# Designing a minibinder for a streptococcal metallo-endopeptidase

The target is an ImmA/IrrE family metallo-endopeptidase from Streptococcus.

Target sequence: MRDVYTKVTQIAREQLYQFMKDNQVSPLNYHFHYYFDDCIQKFGIKVMEHHFTNRKIEGLTMIDEDGISISYESQNLQVKQNFTECHELGHYILGHSGKQFTQLSSKKDTVEESEANLFSAYILMPDIVLLSKIYYRLDSFKQVMTELSVSADALKFRLQDLFRYRLKRDN

Starting minibinder: MSRIRSLTVFLKGNDDFDGSSSSSVSVTAEEIREDIEELRRRVKALSSGDPDSKANFRRFRRRR

In silico complex, binder last:
């Protein structure tokens, strides 16, 4: 189980490192939209905002004969929309496809939902971006939240994760 | 719906990272049918090049 989670975070790190290198995006100027827009163009993913009649839904990915589409709730705050988009892209990048969904359970009941959350957190807040903002620019917690367009809870999670696992991995 | 090969739904509360006491949320296929039918219509129109189809394509969101 630990190896699966390590694999997911490594995939995200490699994706972002290669993206930033190839497109000359520095850690100090990074925003997830640069990576996300490259992916949806490359893979032909249609992204749409939608006001869901079911108020429990904040986003949806659909693969049908016309291709793949990601939709997110138009009235949600931008930080929530950003996370939702990255979460759905995470399912695609990690190969979480082909599932049948007659009733969708809570996010915490499946490994794939946890992996997509983890992927999303790493795309929104990459290790090298956080380290650069904290140690090189000396940004405050609030400055990081604002510049990366993430919630306080999400940033808290990433910082706790960054310092816990960074000591166990090559950095 | 018969041509949907994969469906993933992001539900309210799905981004709770720490496992604190949060309510479970679930939906059934019937509860989302209207939304799915409308989204399929919009995707099909966009794929055919229908000029009346307007997916709100998220553009660059850089801050200052």
């Amino acid at each position: 189980m630990r190896d699966v989670y390590t694999k997911v975070t490594q995939i995200a790190r490699e994706q972002l490192y290669q993206f930033m290198k190839d497109n000359q995006v520095s850690p100090l100027n990074y925003h997830f939209h640069y990576y996300f827009d490259d992916c949806i163009q490359k893979f032909g993913i249609k992204v749409m905002e939608h006001h869901f009649t079911n108020r429990k839904i904040e986003g949806l990915t659909m693969i049908d004969e016309d291709g793949i589409s990601i939709s997110y709730e138009s009235q949600n705050l931008q930080v929530k929309q950003n996370f939702t988009e990255c979460h759905e892209l995470g399912h695609y990048i990690l190969g979480h496809s082909g599932k049948q969904f007659t009733q969708l359970s809570s996010k915490k009941d499946t490994v794939e939902e946890s992996e997509a959350n983890l992927f999303s957190a790493y795309i929104l807040m990459p290790d090298i971006v956080l380290l650069s903002k904290i140690y090189y620019r000396l940004d405050s917690f609030k400055q990081v939240m604002t510049e990366l367009s993430v919630s306080a809870d999400a940033l808290k999670f990433r910082l706790q994760d960054l310092f816990r696992y960074r000591l166990k991995r090559d950095n | 719906m018969s041509r949907i090969r994969s469906l993933t739904v992001f539900l309210k509360g799905n981004d709770d990272f720490d496992g604190s006491s949060s309510s479970s949320v679930s939906v059934t296929a019937e509860e989302i049918r209207e939304d799915i039918e409308e989204l399929r219509r919009r995707v099909k129109a966009l794929s055919s090049g229908d000029p009346d189809s307007k997916a709100n394509f998220r553009r660059f969101r850089r801050r200052r």

All structures and outcomes described here are computed predictions, and none has been confirmed by experiment.

## The strand and the first helix

The first mutant is Phe10Tyr + Ala29Tyr + Arg40Lys + Ala55Ile. The binder's Phe10 lies against the target's Phe83, Thr84 and His87, and Arg40 forms salt bridges with the target's Asp64 and Glu65. Ala29 grazes the target's Phe101, while Ala55 has no lasting contact. Given these substitutions, the variant is expected to roughly equal the parent sequence, here the starting design, which stays in place. Tyr29 reaches the target's Leu104, but Tyr10 leaves Phe83 and Lys40 loses the salt bridges, so gains and losses may cancel.

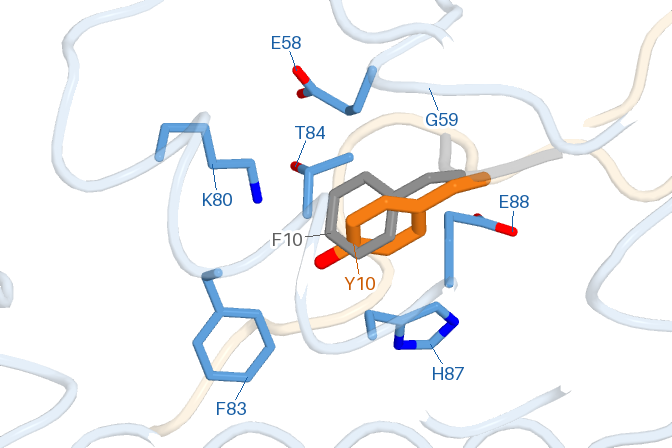
Phe10Tyr beside the target's Phe83, Thr84 and His87, with the old side chain gray, the new one orange and target residues blue. In every panel, a dashed line is a polar contact in that particular model; only those that persist from model to model count as bonds in the text.

Next comes Arg3Phe + Val9His + Val25Leu + Ala55Val. Val9, on the binder's strand, nestles against the target's Ile57, Leu60 and Leu104, while Arg3 and Val25 touch the target's Glu65 and Lys56. Once these changes are made, the binder is predicted to grip far more loosely than the parent sequence. No reliable pose emerges. A polar histidine among greasy side chains is a plausible culprit, though it is not tested alone.

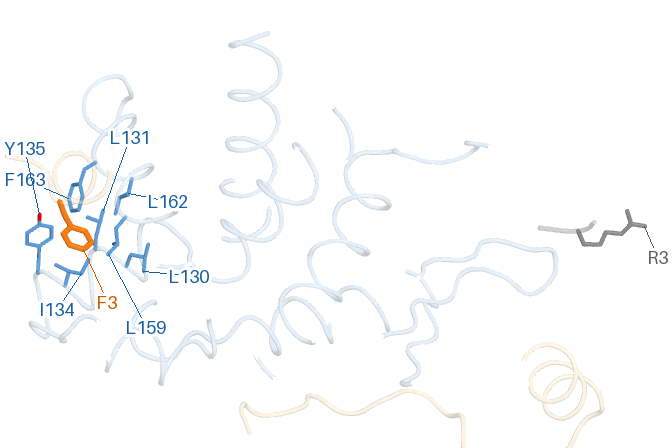
Arg3Phe overlaid on the parent's pose, with the target's Leu130, Ile134, Tyr135 and Phe163.

Arg3Phe + Phe17Val + Leu39Met pairs the same Arg3 substitution with two hydrophobic swaps. Phe17 rests on the target's Phe83, Ala154 and Phe157, and Leu39 on its His50, Phe52 and Ser71. The predicted interaction suffers. Val17 retains only Phe157, Met39 trades Phe52 for Met48, and Phe3 hardly engages. Reduced contact with the target's aromatic rings may be the cost.

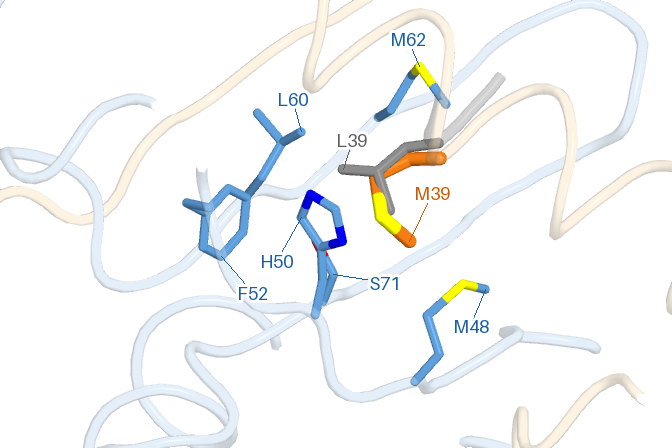
Leu39Met near the target's Met48, His50, Phe52 and Ser71.

Gly13Asp + Asp35Phe + Ile36Lys alters a loop glycine that skims the target's Glu58, along with two helix residues. Asp35 hydrogen-bonds to the target's His50 and Thr53, and Ile36 leans on its Leu60. This variant is expected to fall far short of the parent sequence, and it has no dependable pose. Phenylalanine cannot supply the aspartate's hydrogen bonds and lysine brings charge to an oily patch, so either could be responsible.

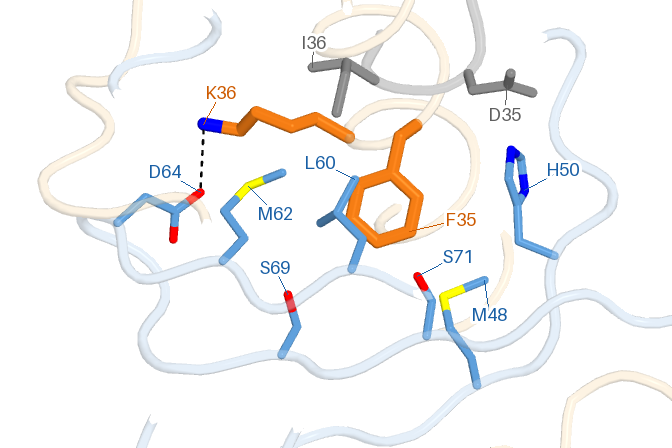
Asp35Phe + Ile36Lys with the target's His50, Leu60 and Met62.

Glu34Tyr replaces a helix residue that only brushes the target's Thr53. With this substitution, the modelled grip is about as tight as before, and the parent sequence stays. The ring does settle on Thr53, but a contact at the rim apparently adds little.

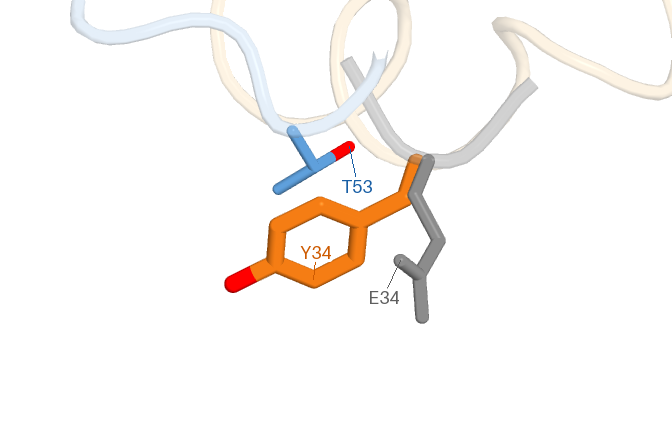
Glu34Tyr next to the target's Thr53.

In Ala29Arg + Ile32Gln + Arg61Tyr, the firmest contact involved is between the binder's Ile32 and the target's Ile57. Ala29 lies near the target's Phe101, and Arg61 lightly touches its His33 and Gln78. The computed interaction weakens. Arg29 reaches Phe101, but Gln32 scarcely meets Ile57, Tyr61 finds no stable partner, and the binder's Val25 and Ser26 let go of the target's Lys56. Losing the isoleucine pairing probably contributes.

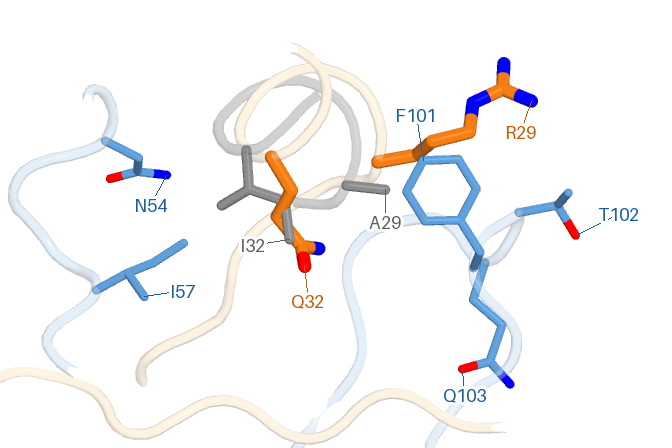
Ile32Gln + Ala29Arg near the target's Ile57 and Phe101.

## The loops and the strand's backbone

Phe17Tyr + Lys44Arg + Arg58Tyr touches three separate sites. Phe17 occupies the patch around the target's Phe157, Lys44 pairs with the target's Asp66, and Arg58 meets its Tyr72 and Glu85. The variant is expected to match the parent sequence and is not kept. Tyr17 holds the patch and adds a hydrogen bond to the target's Asp161, Arg44 preserves the salt bridge, and Tyr58 loses steady contact. A gain in one loop may offset a loss in the other.

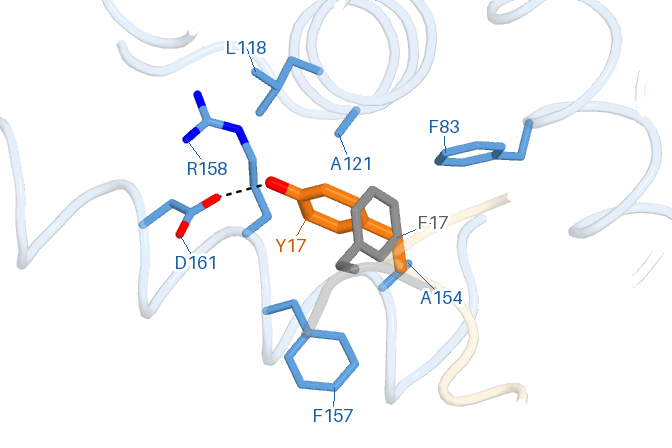
Phe17Tyr among the target's Phe83, Ala154, Phe157 and Asp161.

The next mutant is Arg5Glu + Thr8Leu + Asp35Leu + Arg58Phe. Arg5 and Thr8 pair through their backbones with the target's Ile63 and Thr61, while Asp35 and Arg58 make the polar contacts already described. Once all four are replaced, the predicted grip is far looser, with no trustworthy pose. Removing Asp35's hydrogen bonds is one suspect, and placing Glu5 near the target's acidic Asp64 and Glu65 is another.

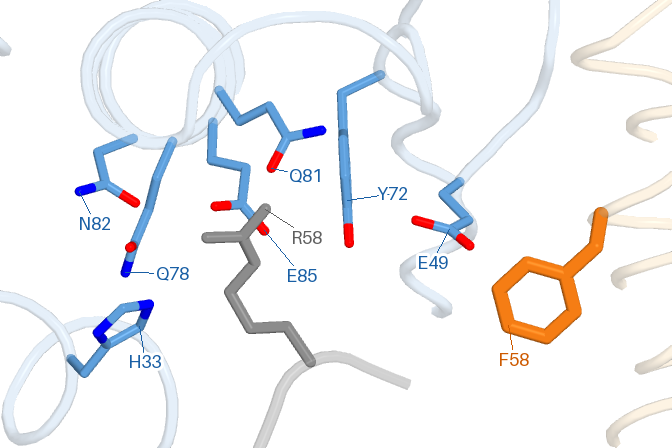
Arg58Phe overlaid on the parent's pose, with the target's His33, Tyr72 and Glu85.

Arg5His changes only the strand residue that pairs with the target's Ile63. The modelled interaction is essentially unaffected, so the parent sequence remains. His5 keeps the backbone pairing and also touches the target's Asp64, suggesting that the main chain does much of the work here.

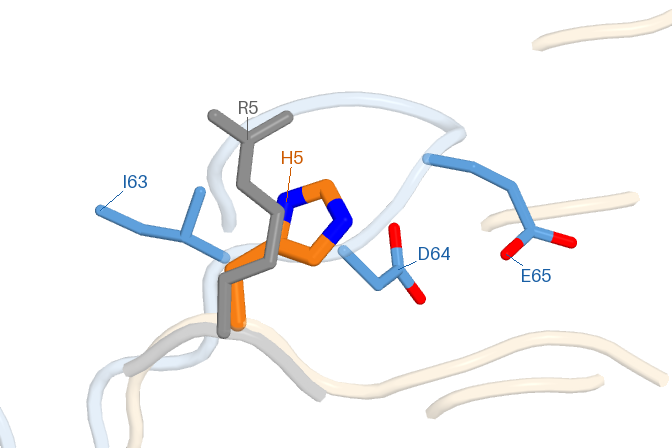
Arg5His alongside the target's Ile63, Asp64 and Glu65.

## The second helix and the main binding face

Asn56Tyr sits in the binder's second helix, where asparagine makes glancing contact with the target's Val47, Met48, Glu49 and Tyr72. Given this substitution, the variant is expected to surpass the parent sequence, and it becomes the new parent. Tyr56 has no consistent target contact. Elsewhere, Ile32 gains the target's Phe101 while the binder's Val9, Val25 and Val27 lose contacts, so the interface offers no clear explanation.

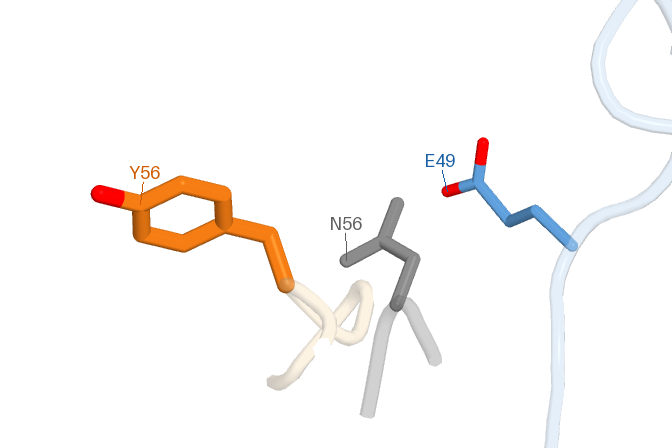
Asn56Tyr near the target's Glu49.

Met1Gln + Leu7Phe + Ile36Pro + Leu46Asp replaces four hydrophobic residues. On the target, Met1 touches Phe101, Leu7 touches Met62 and Leu104, Ile36 touches Leu60 and Met62, and Leu46 touches Lys46 and Met48. With these changes, the binder is predicted to hold on far more loosely, and no convincing pose is found. Proline may disrupt the helix, and the other substitutions could crowd or strip away nonpolar contacts.

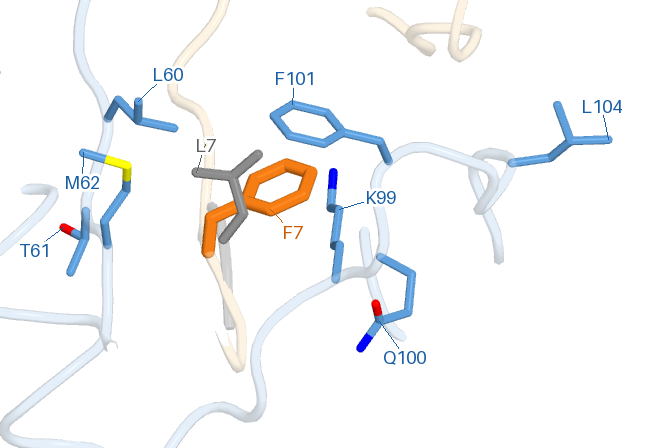
Leu7Phe among the target's Leu60, Met62, Phe101 and Leu104.

Phe10Tyr + Ser26Asn + Ser47Leu + Arg59His revisits the ring beside the target's Phe83, Thr84 and His87. The backbone of Ser26 bonds to the target's Lys56, Ser47 bonds to its Lys46, and Arg59 has no regular partner. The predicted interaction benefits, and all four substitutions enter the parent sequence. Tyr10 hydrogen-bonds to the target's Lys80, Leu47 rests on its Asp66, and His59 meets its Ile40 and the backbone of its Ile45. Asn26 makes only faint contact. The new hydroxyl bond may help, but the first mutant also had Tyr10, without that bond or a gain, and the credit cannot be separated.

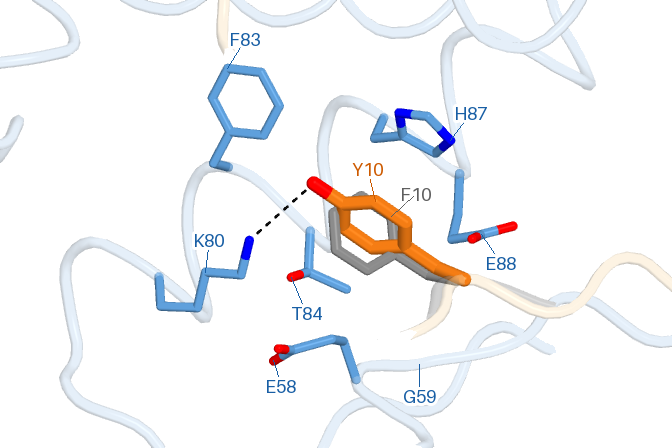
Phe10Tyr with the target's Lys80, Phe83, Thr84 and His87.

In Thr8Ile + Asn14Ser + Leu39Ile, the old Thr8 touches the target's His91, Asn14 has no steady contact, and Leu39 sits among the target's Met48, His50, Phe52, Leu60 and Ser71. The variant is expected to outdo the parent sequence and takes its place. Ile8 keeps the backbone pairing and extends to the target's His96 and Gly98, Ile39 exchanges Leu60 for Met62, and Ser14 just brushes the target's Asn117. Broader nonpolar packing by Ile8, whose branched side chain suits a strand, is a reasonable guess at the cause.

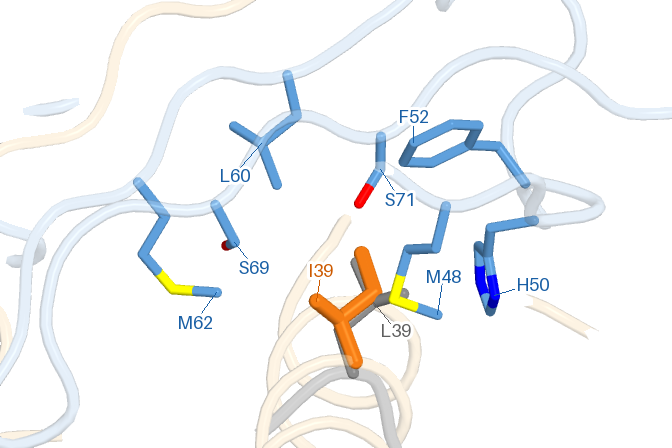
Leu39Ile among the target's Met48, His50, Phe52, Leu60 and Met62.

## The tail and the helix contacts

Phe57Tyr adds a hydroxyl to a tail residue lying against the target's Lys46 and Met48. Once it is made, the predicted grip loosens. The ring shifts from Met48 to Val47, the binder's Ile39 also loses Met48, and Tyr56 loses a backbone bond it now makes with the target's Glu49 in the parent. The extra polar group seems to unsettle this packing.

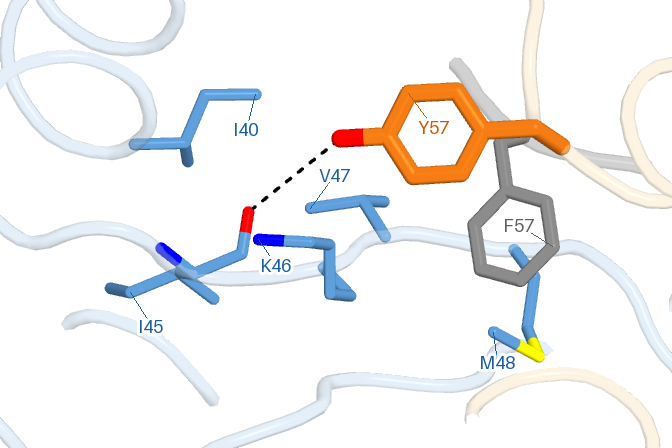
Phe57Tyr beside the target's Lys46, Val47 and Met48.

Ile36Val trims a helix side chain that touches the target's Met62 and Phe101. The computed interaction is about the same, and the parent sequence keeps isoleucine. Valine reaches both partners, so a slightly smaller hydrophobic group appears sufficient.

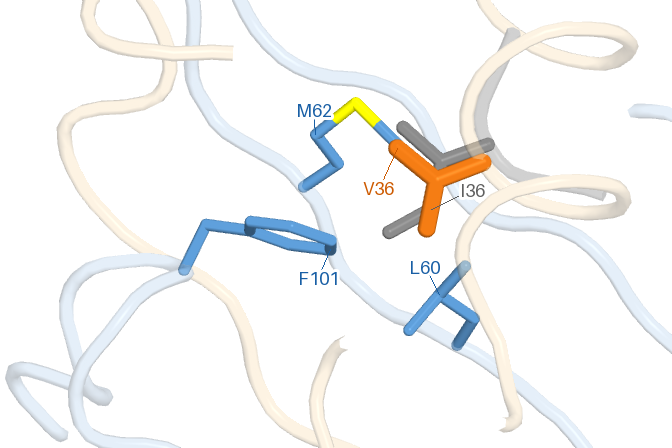
Ile36Val near the target's Leu60, Met62 and Phe101.

Glu38Gln + Arg42Phe + Leu47Arg changes helix residues that contact the target's His50, Met48 and Asp66, respectively. This variant is expected to fall well short of the parent sequence. Each new residue keeps its partner, and Arg47 even adds hydrogen bonds to the target's backbone. Elsewhere the binder's Arg5, Ile32 and Ile39 lose contacts while others gain them, which does not readily explain so large a drop.

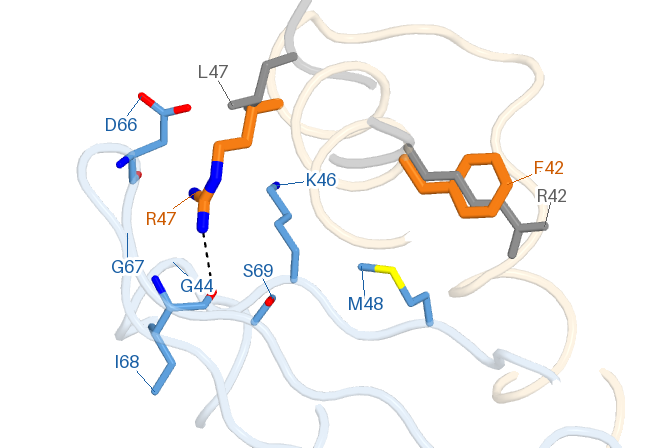
Leu47Arg + Arg42Phe with the target's Lys46, Met48, Asp66 and Ile68.

Asp35Thr alters just the aspartate that hydrogen-bonds to the target's His50 and Thr53 and lies against its Phe52. With threonine there, the binder is predicted to grip far more loosely. Thr35 keeps only the Phe52 contact, and the binder's Ile39 loses its own contact with that ring. A short, neutral side chain apparently cannot replace the carboxylate's network, which also fits the large losses in the mutants carrying Phe35 or Leu35.

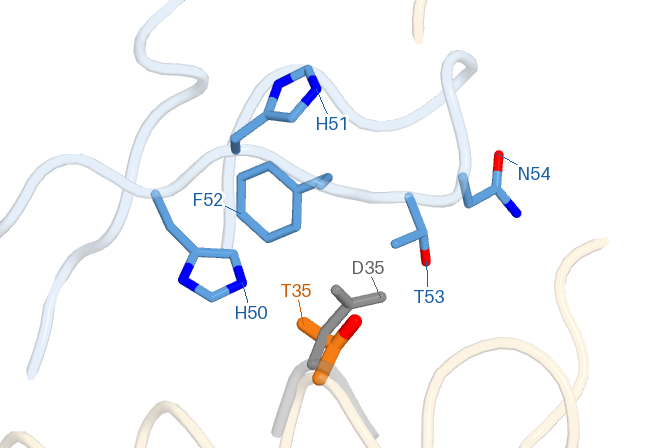
Asp35Thr facing the target's His50, Phe52 and Thr53.

Ile8His + Tyr10Phe + Asn26Ser + Arg58Tyr includes two reversions. Ile8 covers the target's His91, His96 and Gly98, Tyr10 bonds to its Lys80, and Asn26 is peripheral. Arg58 now forms salt bridges with the target's Asp37 and Glu85. The predicted interaction suffers. His8 keeps its neighbors and Ser26 stays peripheral, but Phe10 loses the Lys80 bond and Tyr58 gives up the salt bridges despite packing widely. Those polar losses may be responsible, though an earlier mutant carried Tyr58 at no net cost.

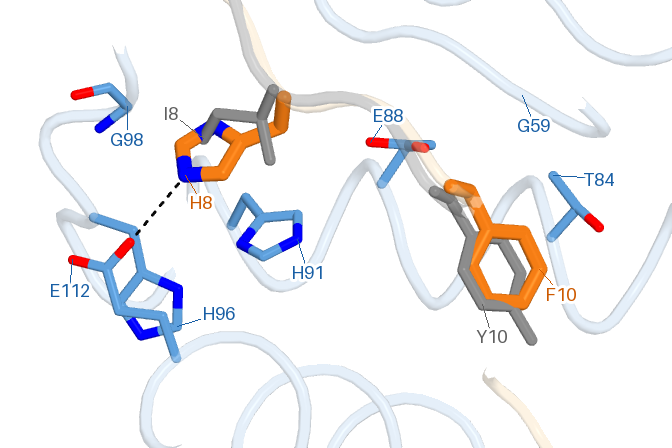
Tyr10Phe + Ile8His near the target's Thr84, Glu88, His91 and His96.

## What this target wants

The best design carries Thr8Ile + Phe10Tyr + Asn14Ser + Ser26Asn + Leu39Ile + Ser47Leu + Asn56Tyr + Arg59His. It is predicted to bind far better than the starting design, with a confidently modelled interface.

Final sequence: MSRIRSLIVYLKGSDDFDGSSSSSVNVTAEEIREDIEEIRRRVKALLSGDPDSKAYFRHFRRRR

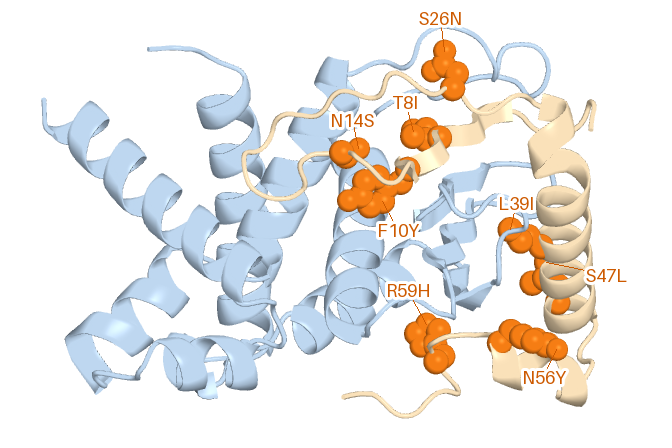
The final complex, with the target pale blue, the binder pale orange and side chains that differ from the start as orange spheres.

The predictions favor a binder strand, residues 5 to 10, whose backbone pairs with the target's Glu58 to Ile63. It carries hydrophobic side chains at 7, 8 and 9 and an aromatic ring at 10, where tyrosine can reach the target's Lys80. Position 5 tolerates histidine. In the following loop, an aromatic residue at 17 covers the target's Phe157.

On the binder's first helix, the clearest preference is for Asp35, bonded to the target's His50 and Thr53. Around it, branched hydrophobic residues at 32, 36 and 39 meet the target's Ile57, Met62, Phe101 and Phe52, while Arg40 and Lys44 face its acidic Asp64 to Asp66 loop. Farther along the binder, the predictions favor tyrosine at 56, for unclear reasons, and phenylalanine at 57 against the target's Met48.

The substitutions with direct computed evidence against them are Asp35Thr and Phe57Tyr. Mutants with several changes also argue, less firmly, against polar residues at 9, 32 or 36, proline in the helix, and a small side chain at 17.